The target is a carboxymuconolactone decarboxylase family protein from Microbacteriaceae.

Target sequence: MDTSAKSETNRQADQLLVGVPDGDGLTDLQIAYLQFGLNASATVLDTAAARRWAERTLALGASPEQLHEIVTLMSSIGVHAFFESTRLAAALTEPAGGRGAFDPDRQALWDRHIGERRYWTAMREEIPGFLEALLWMDPDAFVGFLDFAGLPFRAGRVETLTKEIISMAADASSAHRYLPGMRMHLRNAVSMGCGARAIRQALEIAAESSEHVGVA

Starting minibinder sequence: SREEAREEFQQIREDAEDALDEAEEEYKEALKEVEENGGGEDAVKEAREEFKEKVDNIYDDAYWQAQDLRREYPGQNVGDYQYNVLYFLR

Here is the predicted structure of the unmutated complex.
Amino acid sequence: MDTSAKSETNRQADQLLVGVPDGDGLTDLQIAYLQFGLNASATVLDTAAARRWAERTLALGASPEQLHEIVTLMSSIGVHAFFESTRLAAALTEPAGGRGAFDPDRQALWDRHIGERRYWTAMREEIPGFLEALLWMDPDAFVGFLDFAGLPFRAGRVETLTKEIISMAADASSAHRYLPGMRMHLRNAVSMGCGARAIRQALEIAAESSEHVGVA
Amino acid sequence: SREEAREEFQQIREDAEDALDEAEEEYKEALKEVEENGGGEDAVKEAREEFKEKVDNIYDDAYWQAQDLRREYPGQNVGDYQYNVLYFLR
Repeated sequence: MDTSAKSETNRQADQLLVGVPDGDGLTDLQIAYLQFGLNASATVLDTAAARRWAERTLALGASPEQLHEIVTLMSSIGVHAFFESTRLAAALTEPAGGRGAFDPDRQALWDRHIGERRYWTAMREEIPGFLEALLWMDPDAFVGFLDFAGLPFRAGRVETLTKEIISMAADASSAHRYLPGMRMHLRNAVSMGCGARAIRQALEIAAESSEHVGVA
Repeated sequence: SREEAREEFQQIREDAEDALDEAEEEYKEALKEVEENGGGEDAVKEAREEFKEKVDNIYDDAYWQAQDLRREYPGQNVGDYQYNVLYFLR
């Protein structure tokens, strides 16, 4: 008997990796970042394991600022409930005739932040309707989410590709299982030139991540 | 140095965001004026196209500034900083 959750993750990853060369595997530093991030995330929250991997990460030459950037990146794992419930709330409260066109204030926010820019393609395809729903329900939350999601990327102390791989793996981790996010980040990583070997290695690490420990 | 490079790329992004803030405020005012004066869909469409063109120009300026800046740091791995200038702007 195989594990059906791991099989589904691997099936989806295999589909997205069609035609992608193997490339190089993860470096020791990338593995340490990933292990630290998984154990520090709200999904696992194992402070003893996170400490051990933080020490390893620093020993491999990471700066304190790079280490904290992984913390900032992993804080976003909690937004998947926000994605799902925002769409639910928007759907349940939609007026009978639909919402129509945005008012001028909402339209300006959309055109500035989203528009027709290709950066959003993976997110809009894998998590359809979320950005629109959020803008309808709460424009302040729309701006706040985009600012928050951007924080670990604006500093740029850890390579962006590495952060996409870590986010992909955390989303796929066995105790979290947000496969729309895994697909989005996998697509982003491939678009940046990531090979299949590193992606599969990261997903295998995520599949072996522990269940939630929590803080006493 | 890479830290000097990072700060210079970050400044390009901050300048672009300031320009976008100003452009957004002008656009909001234009849309509200069209609505208050009973302007039709053509007036709204024109205001949106003017805003989109201004946004495209701000992104193009930031892109070329980042490209020029990258040439000032040969042999240093700064491509990720260049990418981050355009994160959320593209």

All structures and effects here come from comparing computed models, not from measurement.

Do the binder mutations Leu20 to Phe, Lys32 to Tyr and Lys52 to Asp improve the interface? Leu20, in helix 1, rests against target Arg112, while neither lysine has a steady partner.

No, predicted binding worsens sharply. The variant cannot be placed reliably on the target, so there are no new contacts to explain the loss.

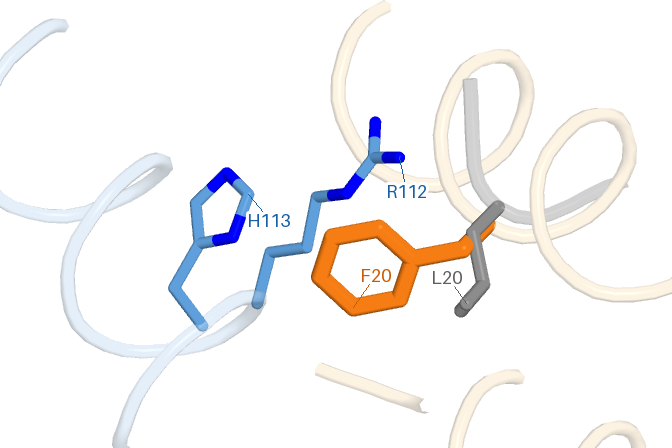
Leu20 to Phe near target Arg112 and His113, with the old side chain gray, the new one orange and target residues blue. Dashes in these pictures mark polar contacts in a single prediction; the text counts only contacts that most of the models share.

Is combining Arg13 to Tyr, Leu20 to Tyr and Asn84 to Val a gain, a loss or neutral? Arg13 lies against the like-charged target Arg154, and Leu20 against Arg112. Asn84, in helix 3, hydrogen-bonds to target Thr160 and the Phe153 backbone.

A large predicted loss, again without a trustworthy placement. Both steps put a ring at position 20, which makes crowding a suspect, though neither isolates it.

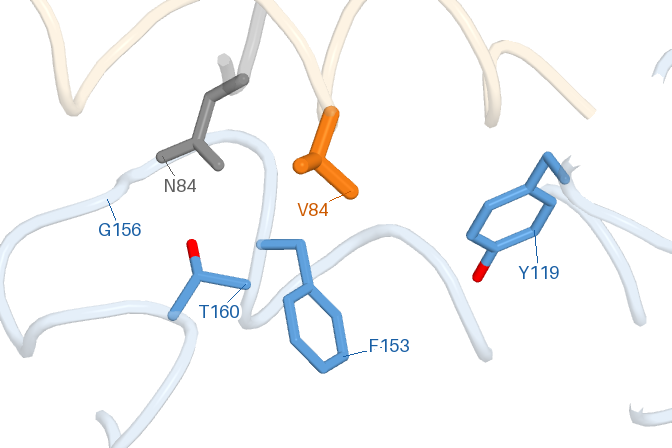
Asn84 to Val near target Tyr119, Phe153, Gly156 and Thr160.

Can I order Tyr83 to Glu without worrying about losing binding? This helix 3 tyrosine leans on target Thr160.

Yes, binding is predicted to improve, and the variant becomes the incumbent. Glu83 has no steady partner. Binder Arg6 and Asn84 gain hydrogen bonds to the backbone of target Ala155 and Gly156 respectively, while Asp80 and Asn84 lose others. Removing the ring may let the binder settle against that loop, but the contacts give no clear explanation.

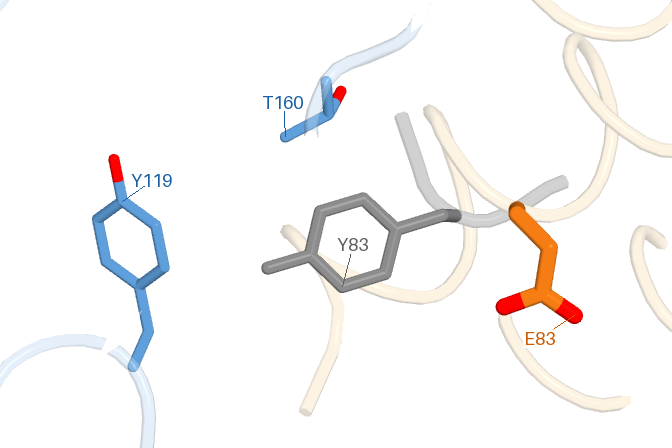
Tyr83 to Glu near target Tyr119 and Thr160.

Is a variant with Glu17 to Asp, Lys28 to Leu and Val55 to Leu worse than the incumbent? Glu17 forms a salt bridge with target Arg112, Lys28 has no steady partner, and Val55, in helix 2, grazes target Asp111.

Yes, it is predicted to be worse. Leu55 packs against Asp111 and Leu28 brushes the target, but the shorter Asp17 hardly reaches Arg112, and binder Asn84 loses its bonds to the target backbone. The lost polar contacts may outweigh the added packing.

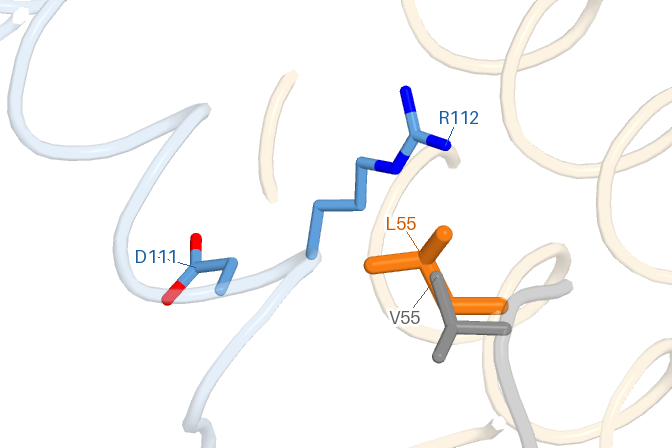
Val55 to Leu near target Asp111 and Arg112.

May I ask whether Phe88 to Leu loosens the binder's hold? This helix 3 ring sits against target Tyr119, Phe153 and Thr160, and its backbone hydrogen-bonds to Arg117.

Yes, the modelled hold is reduced. Leu88 touches target Phe153 and Arg154 but gives up the other partners. A broad ring probably covers this aromatic patch better than a smaller, branched side chain.

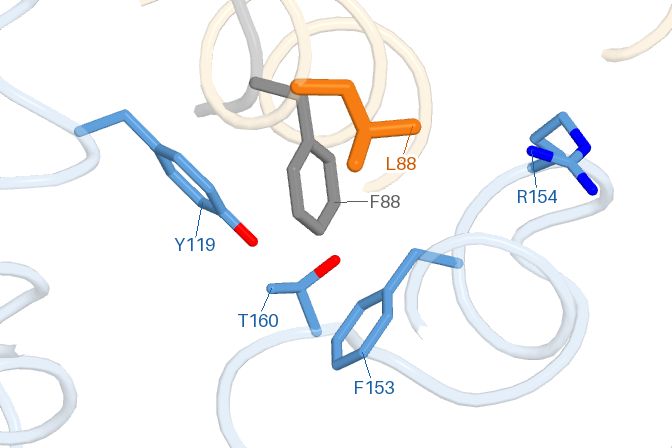
Phe88 to Leu near target Tyr119, Phe153, Arg154 and Thr160.

Do Gln10 to Trp, Arg48 to Trp and Tyr87 to Thr make a better fit? Gln10 hydrogen-bonds to the target's Arg154 backbone, and Arg48 pairs with target Asp111 beside Gln107. Tyr87 lies against target Tyr119, Thr160 and Met192 and hydrogen-bonds to Asn188.

No, predicted binding falls steeply, and no dependable complex emerges. Each mutation replaces a side chain engaged with the target, so any could be responsible.

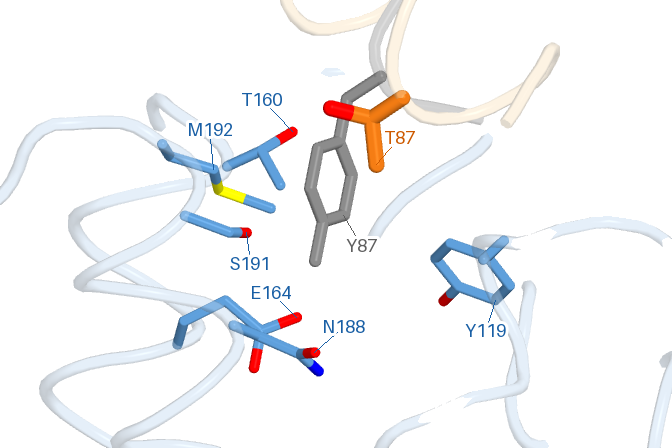
Tyr87 to Thr near target Tyr119, Thr160, Asn188 and Met192.

Would you call Glu17 to Asp, Asp21 to Ser and Phe88 to Asn a gain, a loss or neutral? Both helix 1 acids form salt bridges with target Arg112, and Phe88 covers the target's Tyr119 and Phe153 patch.

A large predicted loss. Asp17 only skims Arg112, Ser21 offers it an uncharged hydrogen bond, and Asn88 keeps just Tyr119. Weakening charge pairing and aromatic packing together is the likely cost.

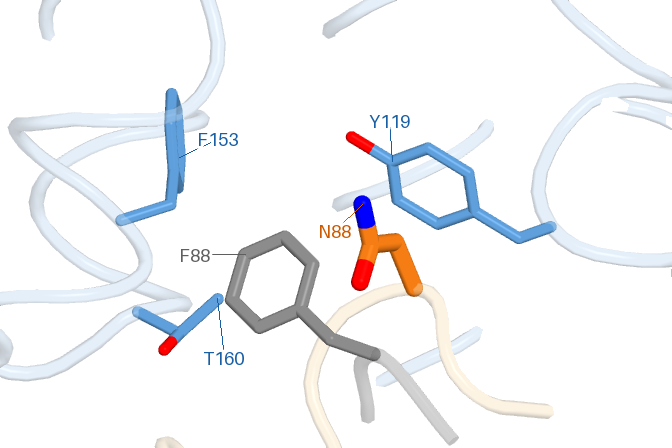
Phe88 to Asn near target Tyr119, Phe153 and Thr160.

Could I order Leu20 to Ser, Leu31 to Ala and Phe51 to Thr without risking binding? Leu20 meets target Arg112, Leu31 grazes Pro104, and Phe51, in helix 2, lies on target Asp111 and Arg112.

No, binding is expected to drop greatly. The model finds no convincing placement. Shrinking these hydrophobic side chains may strip packing from both the interface and the binder's own core.

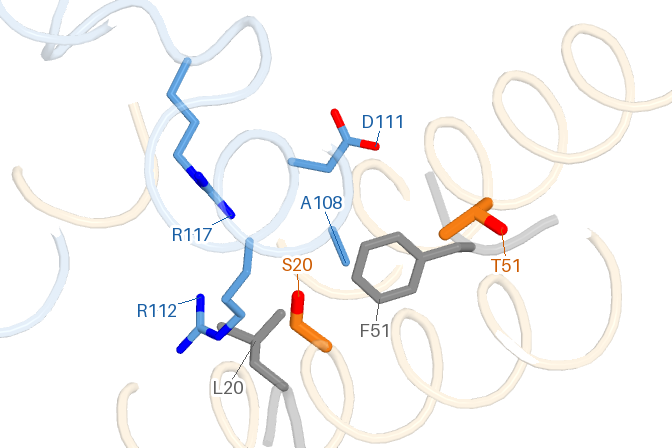
Phe51 to Thr and Leu20 to Ser near target Ala108, Asp111, Arg112 and Arg117.

Does a variant with Gln76 to Val, Asn84 to Ser and Val85 to Tyr bind worse than the incumbent? Gln76, in a loop, and Val85, in helix 3, have no steady partners. Asn84 hydrogen-bonds to target Gly156 and Thr160.

No, it is predicted to bind better and becomes the incumbent, retaining Glu83. Val76 makes no steady contact, and Ser84 and Tyr85 only brush the target around Phe153. The binder shifts, however: its Asp56 pairs with target Arg117, its Phe88 reaches Ala149, and its Asp80 leaves the like-charged Glu159. This reseating may explain the gain, which cannot be credited to any one mutation.

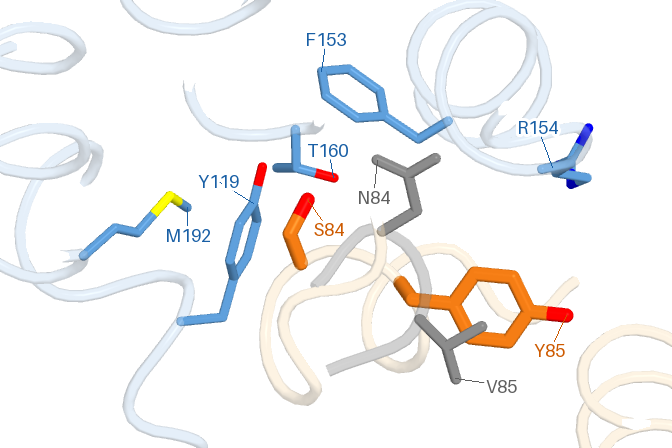
Asn84 to Ser and Val85 to Tyr near target Tyr119, Phe153, Arg154 and Thr160.

If you don't mind my asking, do Arg6 to Met, Leu20 to Phe and Glu24 to Leu weaken the hold? Arg6 lies along target Arg157 and hydrogen-bonds to the Ala155 and Gly156 backbone. Target Arg112 bonds to Leu20's backbone and pairs with Glu24.

Yes, the predicted hold is much weaker. The binder moves, Met6 has no steady partner, Leu24 merely grazes target Ala108, and Phe20 packs against Arg112. Nonpolar side chains cannot reproduce the bonds of Arg6 and Glu24, which probably contributes.

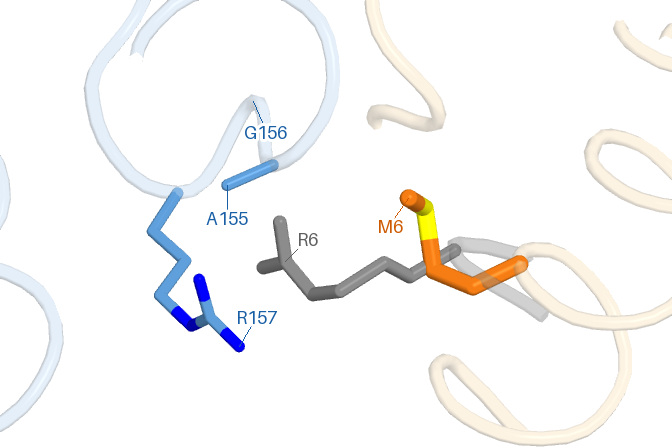
Arg6 to Met near target Ala155, Gly156 and Arg157.

Do Gln10 to Trp, Asp21 to Gly and Phe51 to Glu improve complementarity? Gln10 bonds to the target's Arg154 backbone, Asp21 pairs with target Arg112, and Phe51 rests on Ala108 and Asp111.

No, computed binding worsens greatly, and the binder's position becomes uncertain. Glycine cannot form a salt bridge and tends to destabilize helices, while Glu51 could repel target Asp111, but the causes cannot be separated.

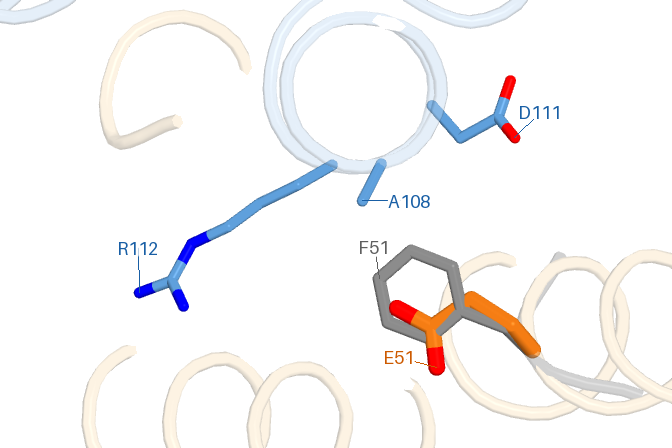
Phe51 to Glu near target Ala108, Asp111 and Arg112.

On the present incumbent, is Phe88 to Leu a gain, a loss or neutral? The ring now spans target Tyr119, Ala149, Gly150 and Phe153, with its backbone bonded to Arg154.

A predicted loss. The binder shifts and Leu88 keeps no steady contact. Leucine has fallen short in both settings, suggesting that this patch needs more than hydrophobicity alone.

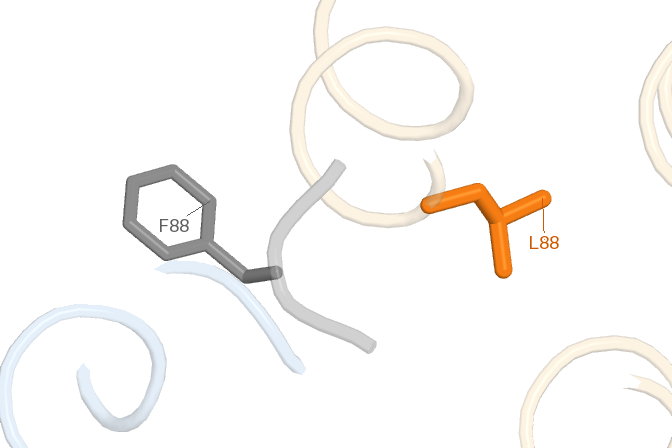
Close-up of Phe88 to Leu in the binder.

Can I order Tyr59 to Ile and expect to keep binding? This helix 2 tyrosine lies against target Arg117 and hydrogen-bonds to the Arg112 backbone.

No, predicted binding drops sharply. Ile59 scarcely touches Arg117, and the binder moves, taking its Phe88 off target Phe153. Isoleucine lacks both the hydroxyl and the flat face that suits an arginine, so an anchor is probably lost.

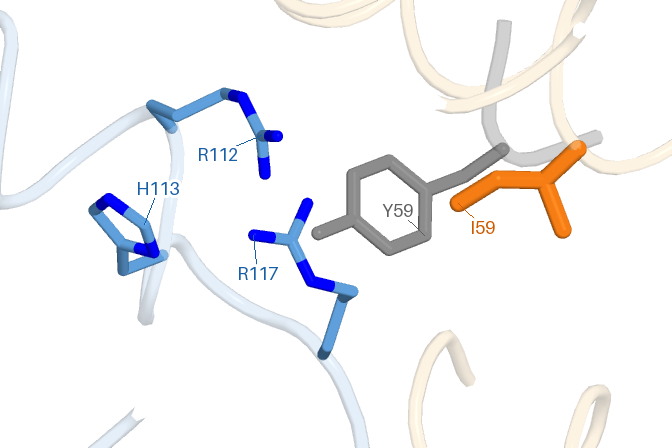
Tyr59 to Ile near target Arg112, His113 and Arg117.

Is the Phe51 to Arg variant a poorer binder than the incumbent? Phe51 packs against target Ala108 and Asp111.

Yes, it is modelled as worse. Arg51 keeps that packing and adds a salt bridge to Asp111, but binder Glu24 loses its bridge to target Arg112, and binder Tyr27 leaves Ala108. The ring may help hold its helix 1 neighbors in place.

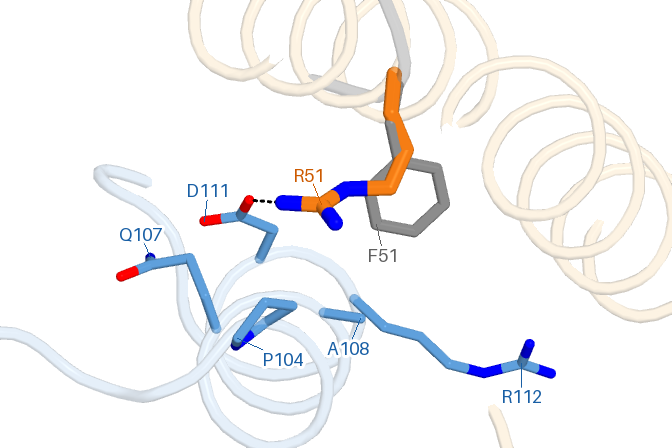
Phe51 to Arg near target Ala108, Asp111 and Arg112.

Might I ask whether Lys52 to Glu reduces the hold? Lys52, in helix 2, now rests against target Asp111.

Yes, the predicted hold is greatly reduced, with no reliable placement. Repulsion from Asp111 is a plausible cause, consistent with the loss in the earlier step that included Asp52.

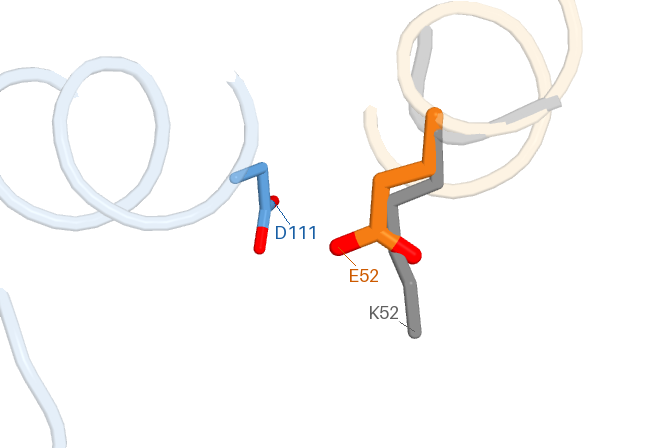
Lys52 to Glu near target Asp111.

The best design carries Tyr83 to Glu, Gln76 to Val, Asn84 to Ser and Val85 to Tyr. It is predicted to bind far better than the start, with a confidently modelled interface.

Final sequence: SREEAREEFQQIREDAEDALDEAEEEYKEALKEVEENGGGEDAVKEAREEFKEKVDNIYDDAYWQAQDLRREYPGVNVGDYQESYLYFLR

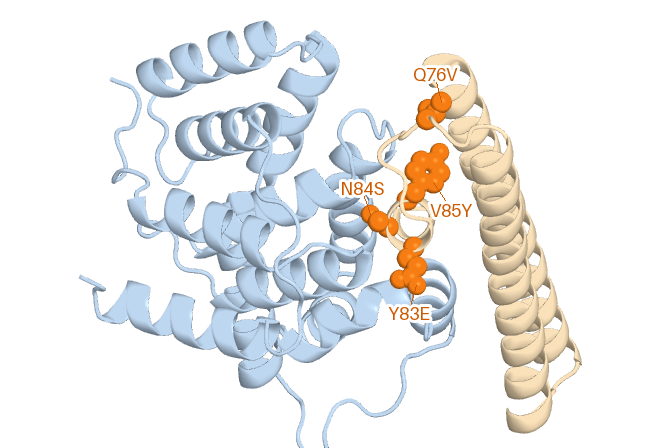
The whole final complex, with the target pale blue, the binder pale orange and the mutated side chains as orange spheres.

So what does this target want from a binder? The predictions favor aromatic side chains: Phe88 on the target's Tyr119 and Phe153 patch, Tyr59 against target Arg117, and Phe51 over target Ala108 and Asp111. They also favor matched charges, with binder Lys52 and Arg48 beside target Asp111, Asp21 and Glu24 facing target Arg112, and Asp56 facing Arg117. Binder Arg6 and Gln10 hydrogen-bond to the target backbone from Arg154 to Gly156, and Tyr87 packs against target Tyr119. Single mutations support the choices at 51, 52, 59 and 88, while the others rest on contacts and combined changes.

The models argue against replacing those rings, putting an acid at 52 or, less certainly, changing Leu20 or stripping acids from helix 1. They leave room for change around binder positions 83 to 85, where giving up direct contacts accompanied a better predicted fit overall.